# Substitutions in a minibinder against a RimI-like enzyme

The target was the ribosomal protein S18 acetylase RimI-like enzyme from Nocardioidaceae.

Target sequence: MAAPDRSPASSVRLERRTSDDPQVVALVGRYVAELDERFPGGFAVSGPDDLVDPGGHYLLATVDGAPAAVGGVRAVASPEGAAEVKRMWVDPAYRGLGLGRRMLTALEELAVEHGHRTVVLDTNRTLGEALSMYAAAGYREVERYNDNPYAEAFFRKEL

Starting binder: MSRLERLAEVARREIEEKRREAGFSEAQVELYRNVLFLVFFKYSPGSSGYIMLFITEKRVQVFYGLPGSPGDVERSIERVERIYREILEAAERQ

Computed backbone of the complex, before any changes:
Amino acid sequence: MAAPDRSPASSVRLERRTSDDPQVVALVGRYVAELDERFPGGFAVSGPDDLVDPGGHYLLATVDGAPAAVGGVRAVASPEGAAEVKRMWVDPAYRGLGLGRRMLTALEELAVEHGHRTVVLDTNRTLGEALSMYAAAGYREVERYNDNPYAEAFFRKEL
Amino acid sequence: MSRLERLAEVARREIEEKRREAGFSEAQVELYRNVLFLVFFKYSPGSSGYIMLFITEKRVQVFYGLPGSPGDVERSIERVERIYREILEAAERQ
């Protein structure tokens, strides 16, 4: 994909979508492909999508109608009362436009709308720009709160 | 042409007939970097779901968001498994 024109006149929209929305599924797939994840040999089932309604919500960002970023948020049992932000991904062609921060803010607002006062997330430390974004957005690093083997850092924000 | 590219070519040609025969509402094929995605969608009144195959040169991984009983989910995944094996066999004959 060629790099798009990022002029100030471009239309950026963030929309709520269900987990089975074809555009969401496609971008989540690309997110997984870009993680340097190890997969078991042969045919394996990795488990259900844990952002399925009603407990989970996706947002899709489009730029001039083209899907550009995805992110989700769900209720979690631990920490009690928290929402967890997951699967934040910005297409490389659309990076540098602040979409990651806009997506995070929108997911936090969605968490508040659904009664959550705390947001948590995990991430990989090699994603330095993401770590800077979380710090700027008021997240602090905390102890591990889940058993995700790929998570290297854990963050929390009170809303 | 790589093995994955051959598989993608067969999938693009055959997936519409196969998803229809298996009772899926829609399907997509995408080759992105070194991963072939085969995605099957199932629509119901008031709900819908999907099964995504994440296929590399060495492995297949299934990710899904389906409503229904565990048994119905398992049967849907088995149908997708069968479709994948048929496409794989066809690609190996090329």
């Amino acid at each position: 994909m060629a790099a798009p024109d990022r002029s100030p006149a471009s239309s950026v929209r963030l929309e709520r979508r269900t987990s089975d929305d074809p555009q969401v599924v496609a971008l989540v797939g690309r997110y997984v492909a870009e993680l340097d994840e190890r997969f078991p040999g042969g045919f394996a089932v990795s488990g259900p999508d844990d952002l399925v309604d009603p407990g989970g919500h996706y947002l899709l960002a489009t730029v001039d109608g083209a899907p550009a970023a995805v992110g989700g948020v769900r209720a979690v049992a631990s920490p009690e009362g928290a929402a967890e932000v997951k699967r934040m991904w910005v297409d490389p062609a659309y990076r540098g436009l602040g979409l990651g921060r806009r997506m995070l803010t929108a997911l936090e607002e969605l968490a508040v709308e659904h009664g959550h006062r705390t947001v948590v997330l995990d991430t990989n430390r090699t994603l330095g720009e993401a770590l800077s974004m979380y710090a700027a957005a008021g997240y602090r690093e905390v102890e591990r709160y889940n058993d995700n083997p790929y998570a290297e850092a854990f963050f929390r924000k009170e809303l | 042409m790589s093995r994955l590219e051959r598989l993608a070519e067969v999938a693009r040609r055959e997936i519409e007939e196969k998803r229809r025969e298996a009772g899926f509402s829609e399907a997509q094929v995408e080759l992105y970097r070194n991963v072939l995605f085969l995605v099957f969608f199932k629509y119901s009144p008031g709900s819908s779901g999907y099964i995504m195959l994440f296929i590399t040169e060495k492995r297949v991984q299934v990710f899904y968001g389906l409503p229904g009983s565990p048994g119905d989910v398992e049967r849907s995944i088995e149908r997708v498994e069968r479709i994948y094996r048929e496409i794989l066999e066809a690609a190996e004959r090329q």

All structures and binding effects described here were predicted, and none was measured.

## Trial 1: tyrosine 32 to arginine, methionine 52 to glutamine

Binder Tyr32 lay against target Arg30 and Ala33 and hydrogen-bonded to Glu34, while binder Met52 touched target Gly29. The variant was superior by the score and became the incumbent.

Arg32 formed a salt bridge with target Asp91, and Gln52 hydrogen-bonded to the backbone of target Val25. Either gain may have offset the repulsion between Arg32 and nearby target Arg30.

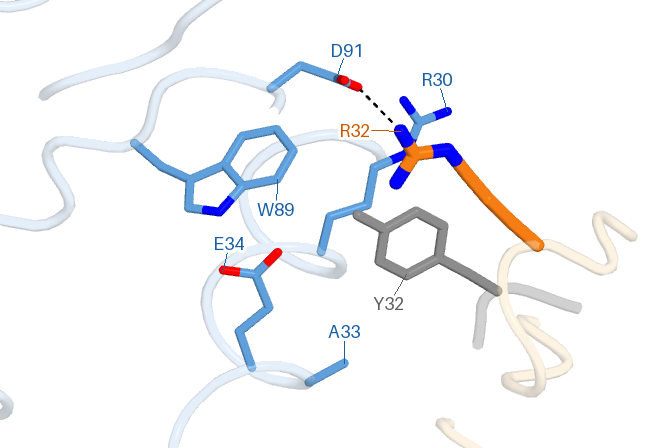
Tyrosine 32 to arginine near target Arg30, Glu34 and Asp91, with the old side chain gray, the new one orange and target residues blue. Throughout, dashed lines are the polar contacts of just the one model drawn; the description keeps to bonds found in a majority of the models.

## Trial 2: tyrosine 64 to methionine, isoleucine 77 to leucine

Binder Tyr64 rested on the target loop at Val45, Gly47 and Pro48, and binder Ile77 also touched Val45. This pair was predicted to bind more weakly.

Met64 maintained backbone pairing with the loop, but neither new residue held Val45, and the Pro48 contact disappeared. Poorer nonpolar packing was a plausible cause.

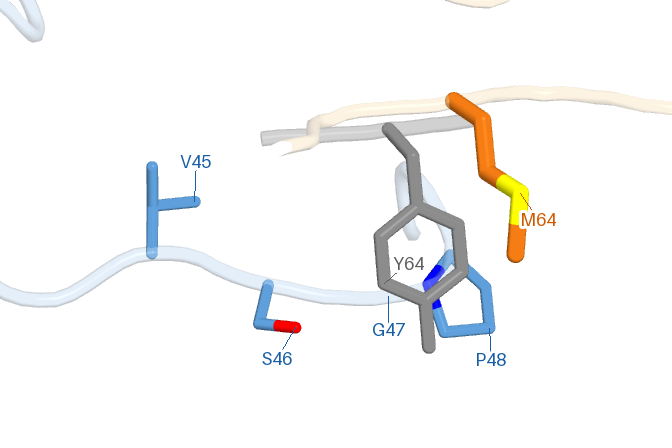
Tyrosine 64 to methionine, beside target Val45, Gly47 and Pro48.

## Trial 3: phenylalanine 37 to leucine

Binder Phe37 covered Gly29, Arg30 and Ala33 on the target helix. Leucine was far inferior by the score.

The complex could not be modelled reliably. Glycine and alanine leave a shallow patch on a helix, which a broad ring probably covered better than a smaller, branched side chain.

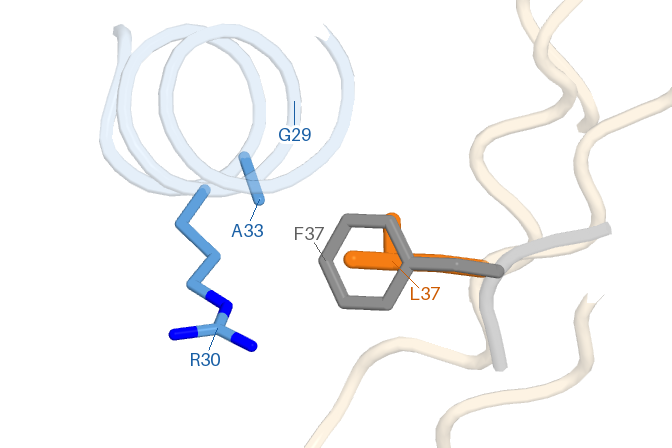
Phenylalanine 37 to leucine, with target Gly29, Arg30 and Ala33.

## Trial 4: glutamine 61 to asparagine

Binder Gln61 touched target Phe39 and hydrogen-bonded to Ser46. With asparagine, the design was predicted to bind much more tightly and became the incumbent.

Asn61 only grazed target Ala44, Val45 and Ser46, but binder Arg33 gained a salt bridge to target Glu37, and binder Tyr50 and Phe54 gained packing. The shorter side chain may have let the surrounding interface settle better.

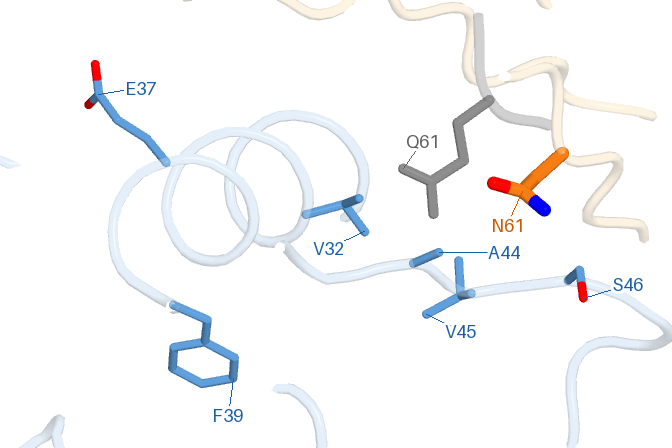
Glutamine 61 to asparagine, among target Phe39, Ala44, Val45 and Ser46.

## Trial 5: arginine 33 to glycine, valine 35 to alanine

Binder Arg33 lay along target Ala33 and Glu34 and paired with Glu37; binder Val35 touched Ala33 too. The variant was inferior by the score.

Gly33 made no lasting contact, and Ala35 scarcely reached the helix. Lost charge pairing, thinner packing or a floppier binder loop could each have contributed.

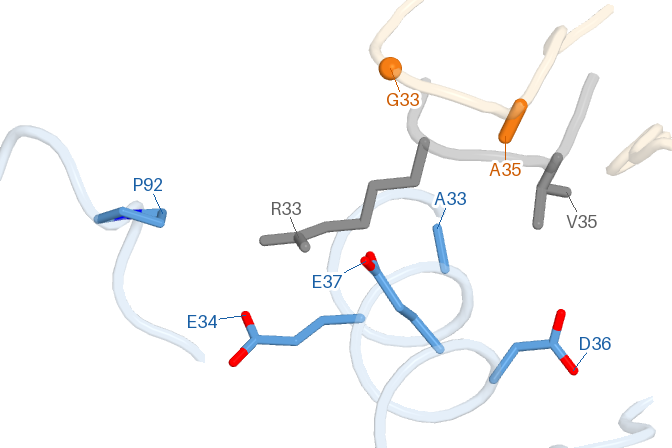
Arginine 33 to glycine and valine 35 to alanine, near target Ala33, Glu34 and Glu37.

## Trial 6: arginine 59 to methionine

Binder Arg59 made a salt bridge with target Asp36 and a hydrogen bond to the Phe43 backbone. Predicted binding was much weaker after the substitution.

Met59 lay against target Asp36, Phe39 and Gly41. Methionine has neither a charge nor a side-chain hydrogen-bond donor, and its packing apparently could not compensate.

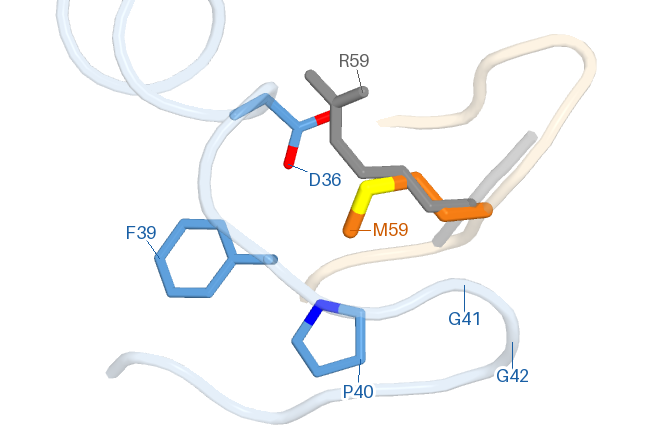
Arginine 59 to methionine near target Asp36, Phe39 and Gly41, with the old binder overlaid on the new pose.

## Trial 7: glutamate 30 to glutamine, arginine 33 to glutamate, asparagine 61 to histidine

Binder Glu30 and Arg33 formed salt bridges with target Arg30 and Glu37, respectively, while binder Asn61 brushed the target loop. The combination was far inferior by the score.

The binder shifted, Gln30 and Glu33 found no stable partners, and His61 made only faint contact. The lost salt bridges may have mattered, but so may histidine's bulk.

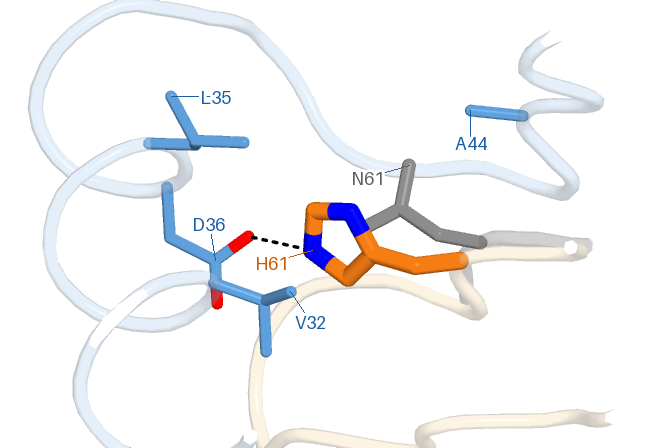
Asparagine 61 to histidine near target Val32, Asp36 and Ala44, with the old binder overlaid on the new pose.

## Trial 8: arginine 33 to asparagine, glutamine 52 to arginine

Binder Arg33 paired with target Glu37, and binder Gln52 lightly touched target Val25 and Gly29. The variant was predicted to bind much more weakly.

No dependable binding arrangement emerged. Possible causes were removing a charge beside acidic residues and crowding a long, charged side chain against an uncharged patch.

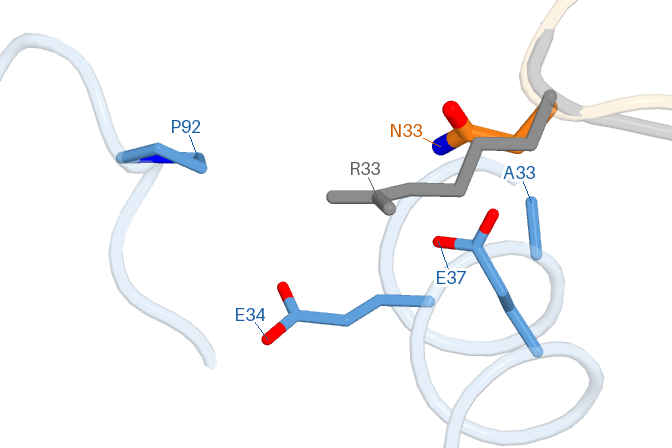
Arginine 33 to asparagine near target Glu34 and Glu37, with the variant overlaid on the earlier pose.

## Trial 9: tyrosine 64 to phenylalanine

Binder Tyr64 rested on target Gly47 and Pro48, its backbone hydrogen-bonded to Gly47 and Asp49. Removing its hydroxyl left the design far inferior by the score.

Phe64 still lay against the loop and bonded to Asp49, but the Gly47 bond vanished and other contacts rearranged. The hydroxyl had no identified partner, so the size of the loss remained unexplained.

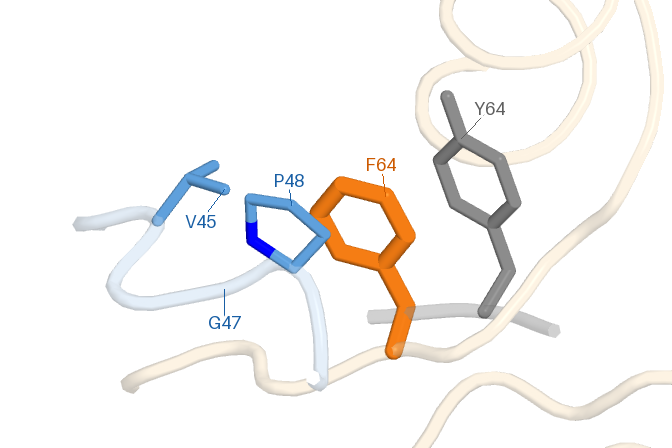
Tyrosine 64 to phenylalanine, with target Val45, Gly47 and Pro48.

## Trial 10: glutamate 26 to aspartate, phenylalanine 37 to proline

Binder Glu26 had no persistent target contact, whereas binder Phe37 covered target Gly29, Arg30 and Ala33. Much weaker binding was predicted for this pair.

The binder could not be placed with confidence. Proline was the likelier cause, since it removed the ring and lacks the backbone NH used in strand pairing.

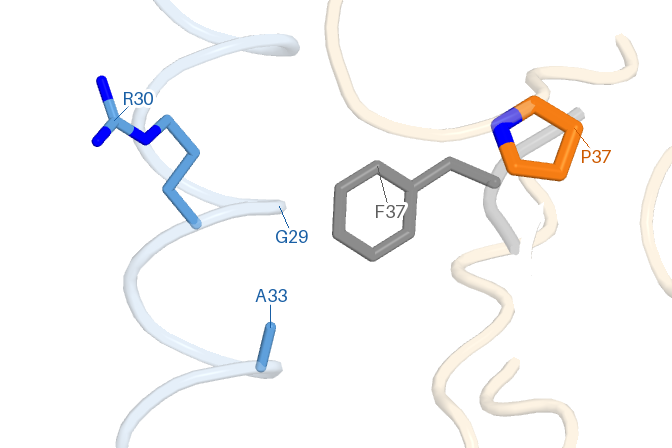
Phenylalanine 37 to proline, beside target Gly29, Arg30 and Ala33.

## Trial 11: tyrosine 50 to phenylalanine, phenylalanine 54 to arginine, asparagine 61 to serine

Binder Tyr50 touched target Ser19, Asp20 and Val25 and hydrogen-bonded to Asp49. Binder Phe54 met target Gly29, Val32 and Val45, and binder Asn61 skimmed the loop. By the score, the variant was far inferior.

Its placement was too uncertain to assign contacts. Losing the tyrosine hydroxyl or putting a charge among valines might have hurt, though no substitution was isolated.

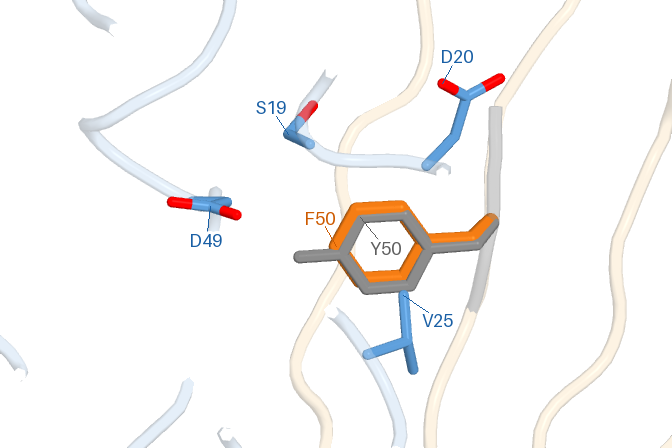
Tyrosine 50 to phenylalanine near target Asp20, Val25 and Asp49, with the variant overlaid on the earlier pose.

## Trial 12: phenylalanine 54 to methionine

Binder Phe54 spanned the target's helix, at Gly29 and Val32, and its loop, at Val45. The methionine variant was predicted to bind more weakly.

Met54 retained only Val32, suggesting that its flexible chain covered this surface less effectively.

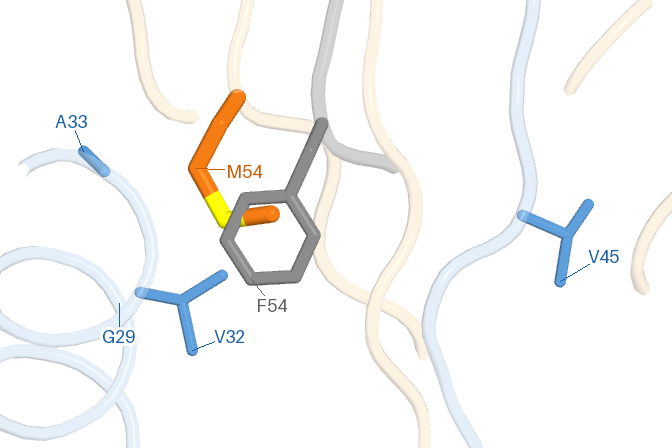
Phenylalanine 54 to methionine, among target Gly29, Val32 and Val45.

## Trial 13: phenylalanine 54 to valine, phenylalanine 63 to leucine, proline 67 to lysine

Binder Phe54 touched target Gly29, Val32 and Val45, and binder Phe63 lay along target Val45, Ser46 and Asp49. Binder Pro67 had no regular partner. The combination was superior by the score and became the incumbent.

Val54 sat against target Gly29 and Ala33, and Leu63 kept Val45. Binder Lys67 and Lys58 gained salt bridges to target Asp53 and Asp36, respectively, although binder Arg33 lost its own. Charge pairing, a closer fit or both may have helped.

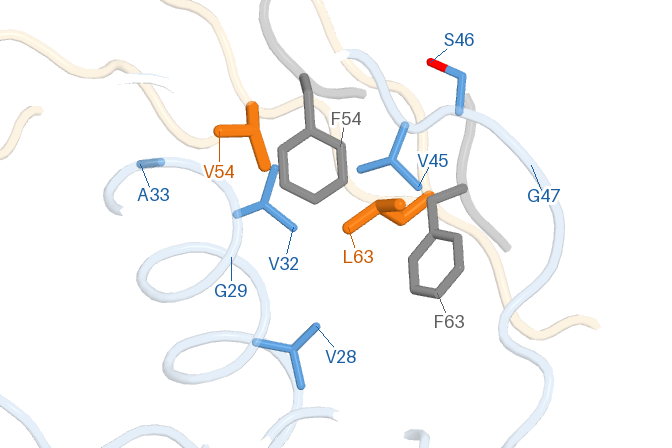
Phenylalanine 63 to leucine and phenylalanine 54 to valine, near target Gly29, Ala33 and Val45.

## Trial 14: glutamine 28 to lysine, valine 54 to tyrosine

Binder Gln28 grazed target Pro22, while binder Val54 met target Gly29 and Ala33. This design was predicted to bind much more weakly.

Lys28 stayed peripheral, and Tyr54 touched target Gly29 and Val32. Binder Phe37 lost target Ala33, and binder Lys58 lost target Asp36, perhaps because the larger side chain at 54 disturbed the fit against the helix.

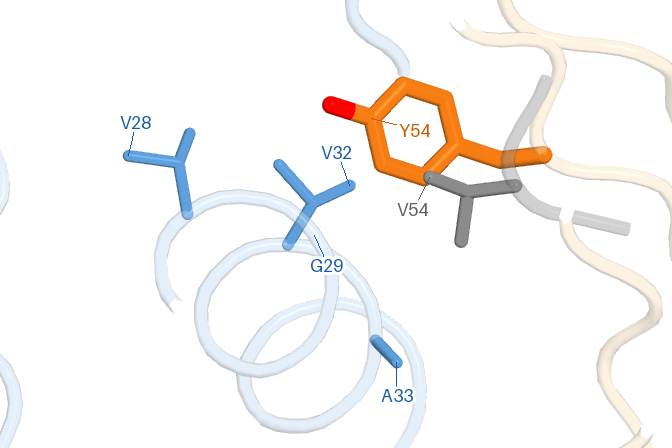
Valine 54 to tyrosine, with target Gly29, Val32 and Ala33.

## Trial 15: arginine 59 to tyrosine

Binder Arg59 touched target Ala44 and formed a salt bridge with Asp36. Tyrosine was inferior by the score.

Tyr59 lay against target Asp36, Phe39 and Gly41, but neither it nor binder Lys58 made a salt bridge to Asp36. As with methionine, packing seemed a poor replacement for charge.

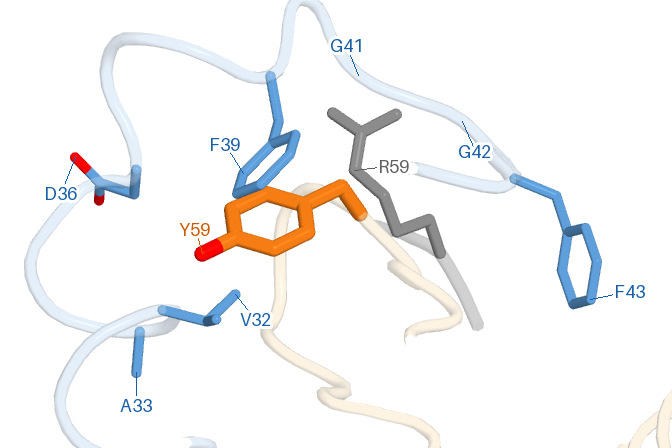
Arginine 59 to tyrosine, beside target Asp36, Phe39 and Gly41.

## The final design and what the target wants

The best design came from trial 13 and was far superior to the start by the score. It carried Arg32, Gln52, Val54, Asn61, Leu63 and Lys67.

Final binder: MSRLERLAEVARREIEEKRREAGFSEAQVELRRNVLFLVFFKYSPGSSGYIQLVITEKRVNVLYGLKGSPGDVERSIERVERIYREILEAAERQ

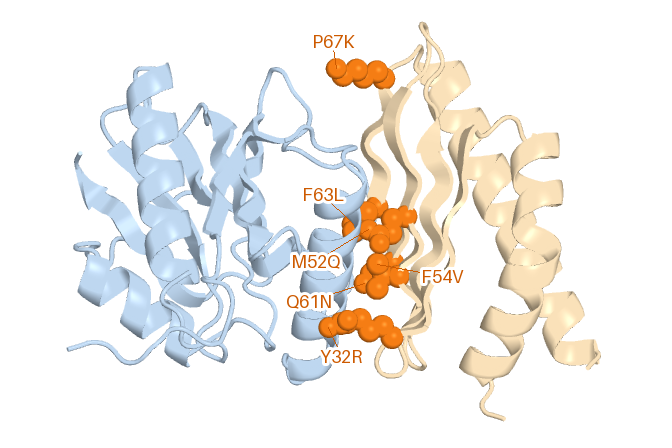
The final complex, with the target pale blue, the binder pale orange and side chains that differ from the start as orange spheres.

The predictions favored nonpolar cover for target Pro22, Val25, Gly29 and Ala33, supplied by binder Val35, Phe37, Val39, Phe41 and Val54. The ring at 37 appeared especially important. Nearby, binder Tyr50 and Gln52 hydrogen-bonded to target Asp49 and the Val25 backbone, respectively.

Along the target loop, they favored backbone pairing through binder Val62 and Tyr64, with tyrosine preferred at 64. A short amide suited binder position 61, where asparagine ultimately hydrogen-bonded to the backbone of target Phe43 and Val45.

Around this core, the favored design matched charges: binder Glu30 with target Arg30, Arg32 with Asp91, Lys58 and Arg59 with Asp36, and Lys67 with Asp53.

The predictions argued against leucine at binder position 37, methionine at 54, uncharged replacements at 59 and phenylalanine at 64. Replacing binder Arg33, or placing tyrosine or arginine at 54, also looked unfavorable, though these were tested only alongside other substitutions.